# Designing an antibody against an acidic, aromatic patch on CutA

The chemical problem here was a patch with two characters. The target was the divalent-cation tolerance protein CutA from a member of the Planctomycetaceae, and the site offered greasy and aromatic side chains beside a large number of glutamates. An antibody had to cover the first kind without leaving the second kind unanswered. Every structure and every verdict below was computed; nothing was tested at the bench, so whether any of these designs really binds is unknown.

Target, CutA: MSAAVVYVTMPSSEQAESLAQIVVTERLAACANIVPQIKSVYRWEEEVQTADECLVYFKTSQDRVQGLIARVQELHEYEVPCITSWPITKILPEYFSWIQDSTSSP

Starting antibody, heavy then light variable domain: VH: QVQLVESGPALVKPTQTLTLTCSFSGFSLDTDFGSVSWIRQPPGKALEWLALIKRSGVKNYSSSLKTRLTISKDTSKSQVVLTMTNMDPVDTATYYCARRIGGLISSEFGLGLWGRGTLVTVSS VL: QPVLTQPPSASGTPGQRVTISCSGSSSNVLFLGTSWYQQVPGTAPKLLIYGNDKRPSGVPDRFSGSKSATSASLAISGLQSEDEADYYCAALALSLTLQVVFGGGTKLTVL

This is the structural model for those sequences.
């Protein structure tokens, strides 16, 4: 069993904080790290555009990743939100244990 | 030209199930962004949002009515369908479908295009 | 249950500036993406403002929107008799679900 990061962009820090509160409370993620201001550069309708966004890193157990993605999609304002994940290849053992405890059913 | 048209008008009896169809043209829920919502307005009362469905098939419902509502889409027929169970006289209202102004990475929420509305009357 | 509160009525004379407020009942009402609608009685609502302060094509620039952390405002400058209508704000609310919430509406009378 491994841990993973789920990477999400949000339209604002307020929405990011609200989403994080829900997801951590539901034990779909152990924690969320929020970067309150990022610049996003992307192509839309054949033009390159820029937006101000917020970035969220969720840490969770691998077996929670699919459920977390689905839940974030339900709670996300965007039509096709940026939600990606990657495995954590090396992790402090006590931190890994804490992630597993925090995402286990009570 | 983008249009939405609600089915109806409808007369239903208490406890019956309402089915409303929003037929649209000028966009595709398979290829175009812009979720479709249902909104109702009882006579002389405020607008009340009911549900939406996104291009992805993701659905959101009013929390107070969630157990009574089902929203779906049939992209081959250019339709969005709302089903509302256990109708009651208080559900008498004009029902609208509306399309969101859509951007990919934008908090630009707004219902930019509305159908004409359809009256649903619930009486015994 | 999130609630958006608007004054039930507002009034002004032609040429005046009128503002209509919209305030949220709790912190789960997100005032980032607020929209405003005009509804002439007997017709469907029409979008005036989206994304807090953006006007769709065809809406006069005398309509403007703004927001704070807990509230939003619609301003109508150069008030005209045709502006007599009902006005609704809408916002997202995020709790255990993501919902759209409408305000109770404001009846604007042009005197």
């Amino acid at each position: 069993m491994s841990a993973a990061v789920v990477y999400v962009t949000m339209p604002s820090s307020e929405q990011a904080e609200s989403l994080a509160q829900i997801v951590v409370t539901e034990r779909l993620a152990a924690c969320a790290n929020i970067v309150p201001q990022i610049k996003s550069v992307y192509r839309w309708e054949e033009e390159v555009q820029t937006a101000d966004e917020c970035l969220v890193y969720f840490k969770t157990s691998q077996d929670r990743v699919q459920g977390l993605i689905a839940r974030v999609q339900e709670l996300h304002e965007y039509e096709v939100p940026c939600i990606t994940s990657w495995p954590i290849t090396k992790i402090l053992p006590e931190y890994f244990s804490w992630i597993q405890d925090s995402t286990s059913s009570p | 030209q983008v249009q939405l048209v609600e089915s109806g008008p409808a007369l239903v009896k208490p406890t019956q199930t309402l089915t409303l169809t929003c037929s649209f043209s000028g966009f595709s829920l398979d290829t175009d962004f812009g979720s479709v919502s249902w909104i109702r307005q009882p006579p002389g009362k405020a607008l009340e949002w009911l549900a939406l469905i996104k291009r992805s098939g993701v659905k959101n419902y009013s929390s107070s009515l969630k157990t009574r509502l089902t929203i779906s889409k049939d992209t081959s027929k250019s339709q969005v369908v709302l089903t509302m169970t256990n109708m009651d006289p208080v559900d008498t209202a004009t029902y609208y479908c509306a399309r969101r102004i859509g951007g990919l990475i934008s908090s630009e929420f707004g219902l930019g295009l509305w159908g004409r509305g359809t009256l649903v009357t619930v009486s015994s | 249950q999130p609630v958006l509160t608007q004054p039930p009525s507002a009034s002004g004379t032609p040429g005046q500036r009128v503002t209509i407020s919209c305030s949220g009942s709790s912190s789960n009402v997100l005032f980032l993406g607020t929209s405003w609608y005009q509804q002439v009685p007997g017709t469907a609502p029409k979008l005036l403002i989206y994304g807090n302060d953006k006007r769709p094509s065809g809406v006069p620039d005398r309509f403007s929107g703004s927001k704070s952390a807990t509230s939003a405002s619609l301003a109508i400058s150069g008030l005209q008799s045709e502006d007599e209508a009902d006005y609704y704000c809408a916002a997202l609310a995020l709790s255990l679900t993501l919902q759209v919430v409408f305000g109770g509406g404001t009846k604007l009378t042009v005197l």

The prefix H: marks the binder's heavy chain and L: its light chain, each numbered straight along the sequence shown; residues without a prefix belong to the target. The heavy chain covered the strand residues Y42, W44 and E53 and the loop from H76 to V80. In the starting model, H:F33 lay on W44, E79 and V80, H:I105 sat against Y42, E53 and Y78, and H:R100 formed a salt bridge with E77. The light chain faced the helices, where L:L94 rested on S18, I22 and L75. Each variant was built on the current lead, which at first was this starting design.

1. The first variant carried G to S at position L:33, in CDR-L1, and it was expected to help by a large margin. The glycine had made no lasting contact with the target. The serine hydrogen-bonded to E77, probably because its small polar side chain gave the acid a partner. Nearby, L:L30 gained contact with E14 and L:L96 with I22, while L:L94 let go of S18 and I22. The substitution was carried forward, and this variant became the current lead.

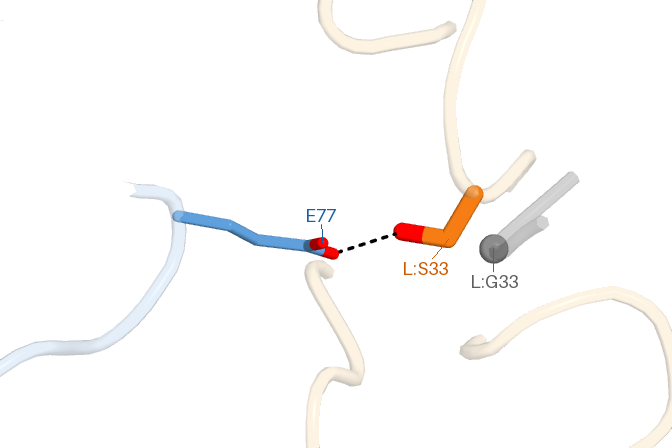
Close-up of G to S at position L:33 with the target's E77; the old side chain is gray, the new one orange and the target blue. Dashes in these pictures mark polar contacts in a single prediction; the text counts only contacts that most of the models share.

2. Next came F to Y at position H:33, in CDR-H1, which was expected to make no real difference. The phenylalanine lay against W44 and V80, and the tyrosine lay against the same two residues. Both rings are aromatic and of similar size, which may be why the prediction hardly moved. The current lead kept its phenylalanine.

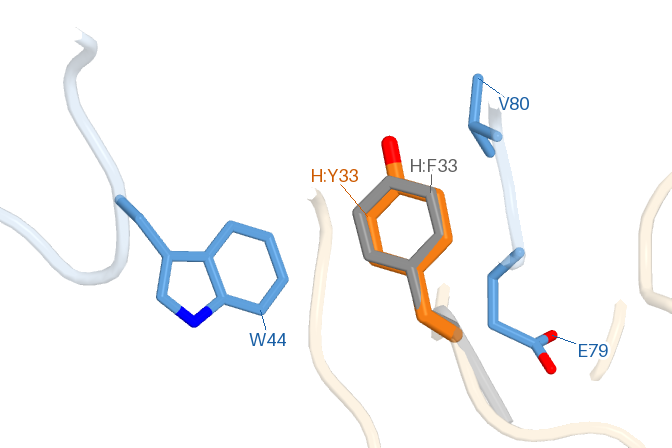
Close-up of F to Y at position H:33 with the target's W44, E79 and V80.

3. The third variant had S to R at position H:106, in CDR-H3, and was expected to help. The serine had only brushed Y78. The arginine reached across Y42, E53 and Y78 and formed a salt bridge with E53, so a long, positively charged side chain plausibly suited this acidic spot. Around it, H:I105 gained W44 and V80, and H:E108 came up against E77, though H:S107 lost its contact with P11. The arginine stayed, in a new current lead.

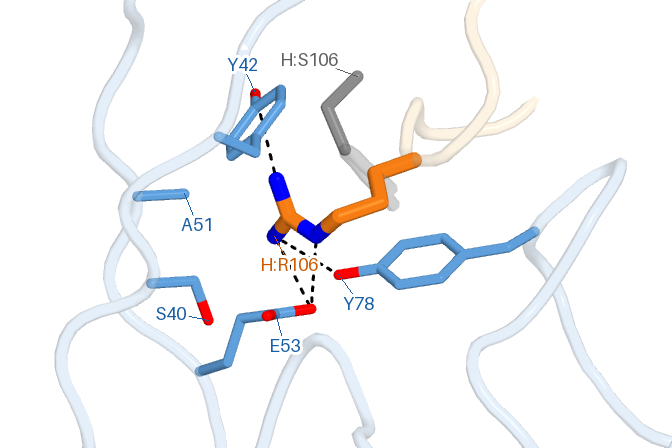
Close-up of S to R at position H:106, the old binder laid onto the new pose, with the target's S40, Y42, A51, E53 and Y78.

4. L to V at position L:94, in CDR-L3, was expected to hurt. In the current lead this leucine sat against L75, on the greasy side of the helical surface. The shorter valine made only faint contact with L75 and I22, and neighboring L:L96 lost I22 as well. The likely reason is size: valine filled less of the space beside these residues. The leucine was kept.

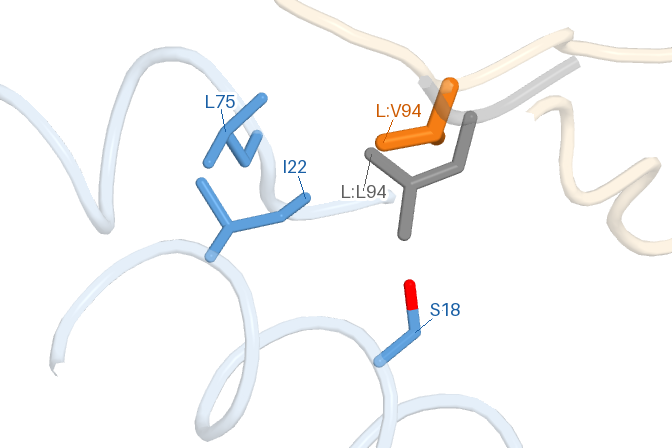
Close-up of L to V at position L:94 with the target's S18, I22 and L75.

5. With S to D at position H:107, in CDR-H3, the variant was expected to perform about as well as the current lead. The serine had touched E77 and Y78 lightly, and the aspartate touched only Y78, just as lightly. Elsewhere H:V58 gained contact with E74. A side chain with so little hold on the target probably had little to lose. The serine remained.

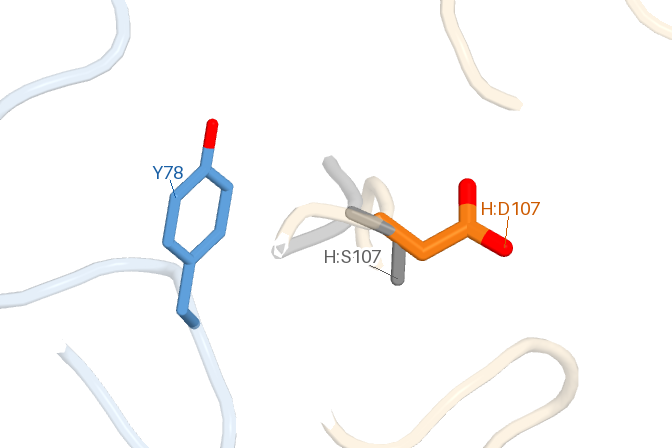
Close-up of S to D at position H:107 with the target's Y78.

6. The sixth variant placed L to Y at position L:98, in CDR-L3, and was expected to hurt. Taken alone, the local contacts looked richer: the leucine had met L75, while the tyrosine met L75, H76 and E77, and H:F109 also gained E77. The cost appeared next door, where L:L30 lost Q15, L:L32 lost E77 and L:L96 lost I22. The larger ring may have disturbed its neighbors. The current lead kept leucine here.

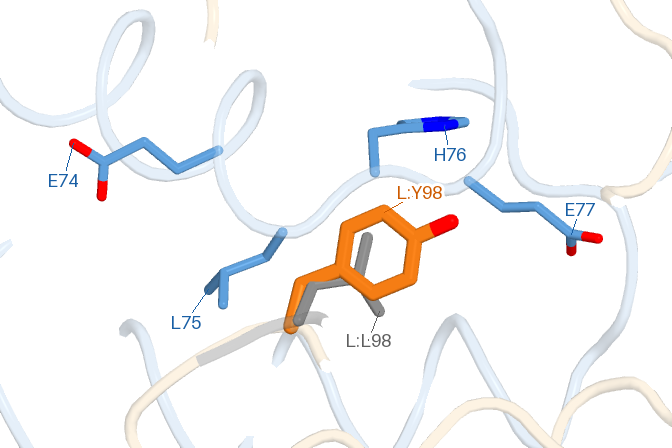
Close-up of L to Y at position L:98 with the target's E74, L75, H76 and E77.

7. Two substitutions came together in this variant: F to Y at position H:33, seen before on an earlier lead, and L to V at position L:30, in CDR-L1. The pair was expected to help. The contacts don't explain why. The new H:Y33 held nothing steadily, where the phenylalanine had met W44 and V80; L:V30 kept E14 but gave up Q15; and L:L32 lost E77. The tyrosine alone had been neutral, which points toward the valine, but L:30 was not tested by itself. Both substitutions entered the new current lead.

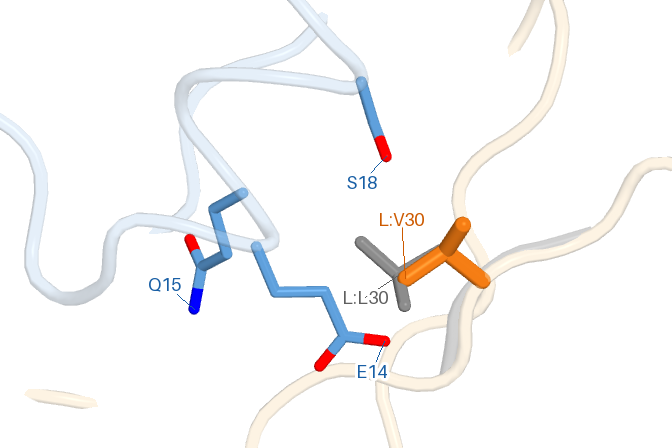
Close-up of L to V at position L:30 with the target's E14, Q15 and S18.

8. T to I at position L:97, in CDR-L3, was expected to leave things much as they were. The threonine had only grazed L75, and so did the isoleucine. Trading a polar side chain for a greasy one probably mattered little where contact was so slight. The current lead was unchanged.

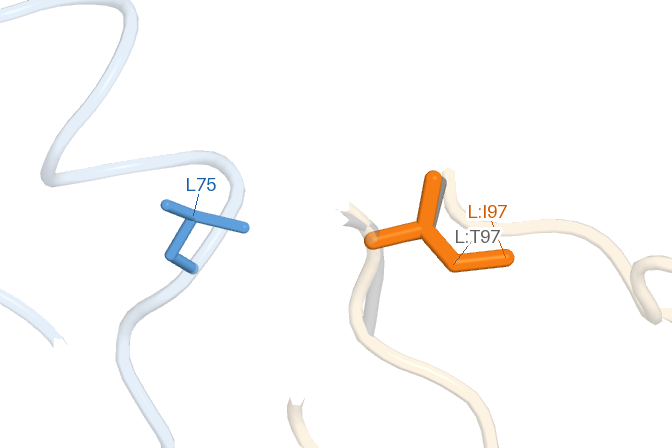
Close-up of T to I at position L:97 with the target's L75.

9. The ninth variant carried F to N at position H:109, near the end of CDR-H3, and was expected to hurt. The phenylalanine had lain against E77 while its backbone hydrogen-bonded to the same residue. The asparagine kept only a light touch there, perhaps because it is smaller and lacks the ring. Gains by H:L104 on V80 and H:R106 on A51 came with losses: H:K54 from the backbone of Q73, H:I105 from V80 and H:R106 from S40. The phenylalanine stayed.

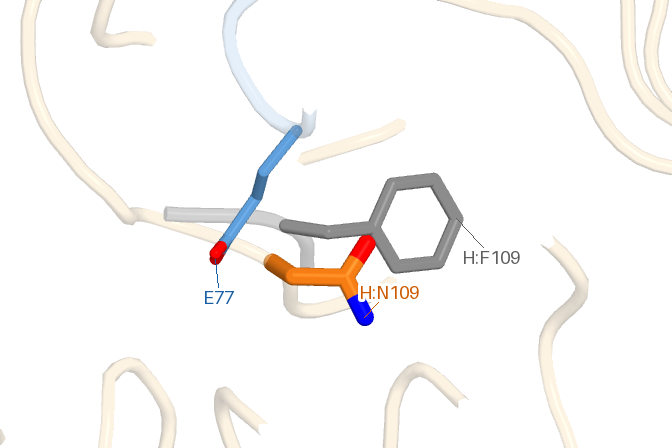
Close-up of F to N at position H:109 with the target's E77.

10. I to W at position H:105, in CDR-H3, was expected to hurt. The isoleucine had nestled against Y42, W44 and V80; the tryptophan held Y42 and V80 but lost W44. H:L104 also lost E79 and its backbone bond to V80, and H:K54 lost its bond to the backbone of Q73. The indole was probably too bulky for a place that isoleucine filled well. The current lead kept isoleucine.

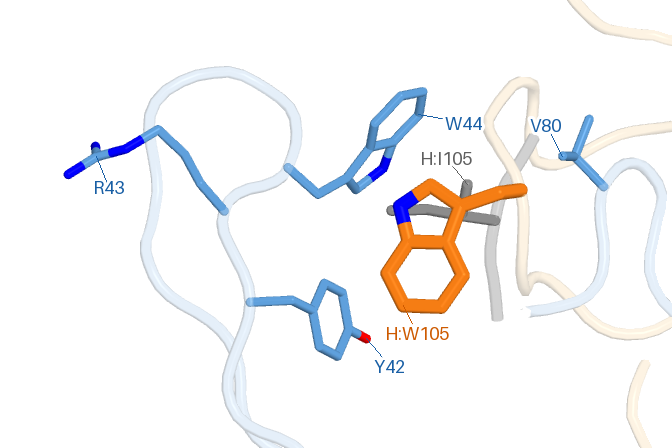
Close-up of I to W at position H:105 with the target's Y42, R43, W44 and V80.

11. Here I to P at position H:105 was joined by L to S at position L:32, in CDR-L1, and the pair was expected to make no clear difference. The proline kept only Y42, and the serine touched Q15 and E77 lightly where the leucine had sat on Q15. H:K54 and H:L104 lost the same bonds and contact as in the tryptophan variant, while H:Y33 gained E79 and V80 and L:V30 gained Q15. Gains and losses may have balanced, but the two effects can't be separated. Neither substitution was kept.

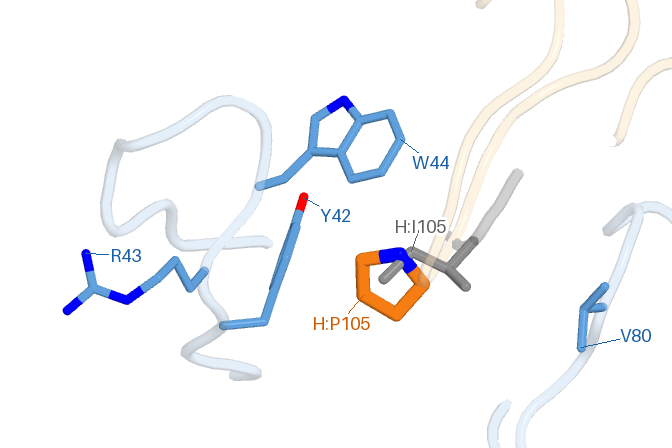
Close-up of I to P at position H:105 with the target's Y42, R43, W44 and V80.

12. This variant combined G to F at position H:102, in CDR-H3, with V to R at position L:30, and it was expected to hurt. On paper the arginine did well, keeping E14, adding a salt bridge to it and hydrogen-bonding to S18. The phenylalanine merely skimmed E45, where the glycine had held nothing. H:Y33 gained W44, E79 and V80, while H:K54 and H:L104 again lost their bonds to Q73 and V80. Those losses had also accompanied a neutral result, so the contacts leave the decline unexplained, and neither substitution can be blamed alone. Both were dropped.

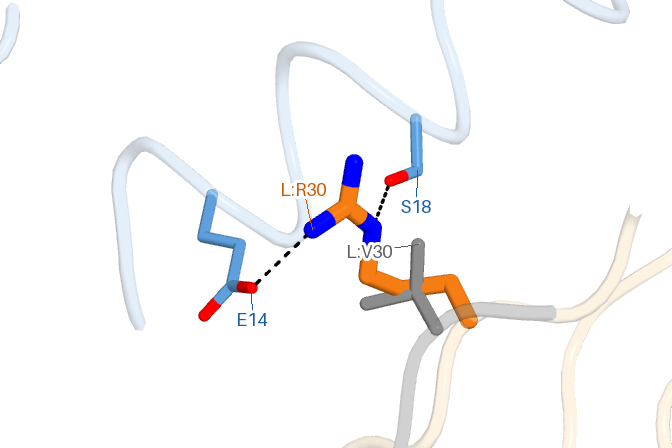
Close-up of V to R at position L:30 with the target's E14 and S18.

13. L to E at position L:96, in CDR-L3, was expected to change little. Before and after, the contact was a hydrogen bond from the binder's backbone to R71. Because the backbone made that bond, the side chain could probably change at little cost. The leucine stayed in the current lead.

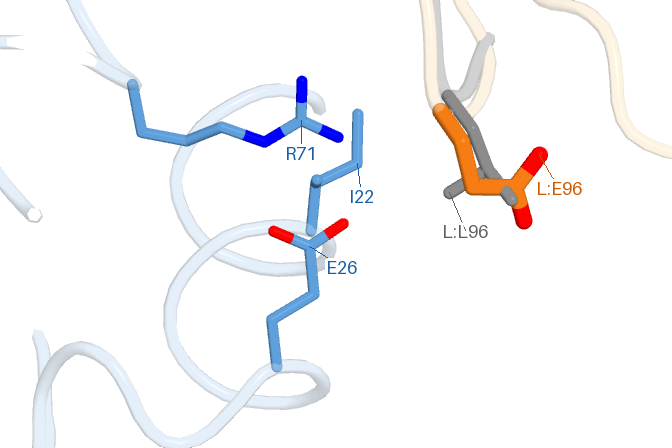
Close-up of L to E at position L:96 with the target's I22, E26 and R71.

14. Three substitutions arrived at once: G to P at position H:34, in CDR-H1, E to S at position H:108, in CDR-H3, and L to S at position L:32. Together they were expected to help. The proline settled against E79, which the glycine had scarcely met. L:S32 stayed against Q15 and added a hydrogen bond to it, and L:V30 gained S18. H:S108 touched E77 only lightly, but it also removed a negative charge from beside that acid, which may have eased repulsion. H:K54 lost the backbone of Q73 and H:R106 lost S40. No single substitution can claim the gain. All three were carried into the new current lead.

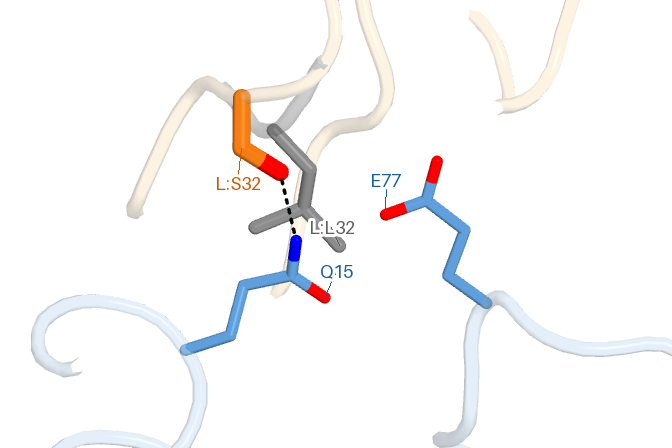
Close-up of L to S at position L:32 with the target's Q15 and E77.

15. The last variant paired R to Y at position H:100, in CDR-H3, with L to K at position L:92, in CDR-L3, and was expected to hurt. The arginine had bridged to E79 and hydrogen-bonded to the backbone of E77; the tyrosine kept only its contact with E79. The lysine held E77 and added a bond to its backbone. L:V30 and L:L94 gained Q15, but H:F109 lost E77, L:V30 lost S18 and L:S32 lost its bond to Q15. Losing the positive charge at H:100 is a plausible cause, though the pair was never split. The current lead stood.

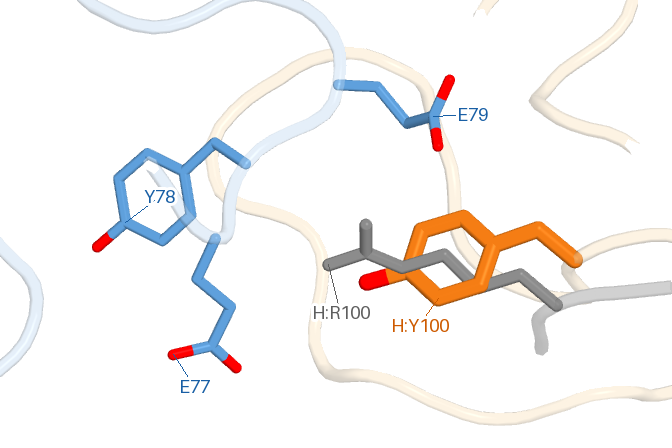
Close-up of R to Y at position H:100 with the target's E77, Y78 and E79.

The best design overall was therefore the fourteenth variant. It carried S33, V30 and S32 in L:, and R106, Y33, P34 and S108 in H:, and it was predicted to be far better than the starting design.

Final antibody, heavy then light variable domain: VH: QVQLVESGPALVKPTQTLTLTCSFSGFSLDTDYPSVSWIRQPPGKALEWLALIKRSGVKNYSSSLKTRLTISKDTSKSQVVLTMTNMDPVDTATYYCARRIGGLIRSSFGLGLWGRGTLVTVSS VL: QPVLTQPPSASGTPGQRVTISCSGSSSNVVFSSTSWYQQVPGTAPKLLIYGNDKRPSGVPDRFSGSKSATSASLAISGLQSEDEADYYCAALALSLTLQVVFGGGTKLTVL

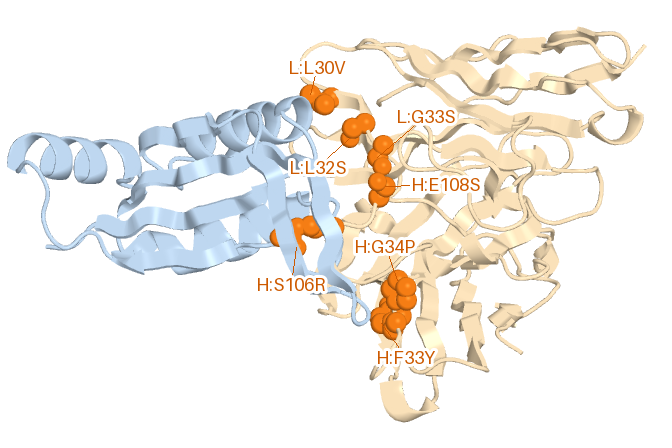
The whole final complex, with the target pale blue, the binder pale orange and the side chains that differ from the start shown as orange spheres.

What this target wants from a binder, as far as the predictions go, is positive charge and small polar groups for its acids, and well-fitted greasy side chains for the rest. The clearest single gains were serine at L:33, beside E77, and arginine at H:106, beside E53 and the tyrosines. Arginine at H:100 also looked worth keeping, though its replacement was tested only in company. Among the greasy positions, the predictions favored leucine at L:94 over valine, leucine at L:98 over tyrosine, isoleucine at H:105 over tryptophan, and phenylalanine at H:109 over asparagine. Valine at L:30, serine at L:32 and H:108, and proline at H:34 came with favorable groups, so their separate worth remains open. Positions H:107, L:96 and L:97 tolerated the one change each received, and H:33 accepted either aromatic ring. The things to avoid were shrinking or overfilling the greasy contacts, and trusting a new contact by itself: the tyrosine at L:98 gained several, and its variant was still predicted to be worse.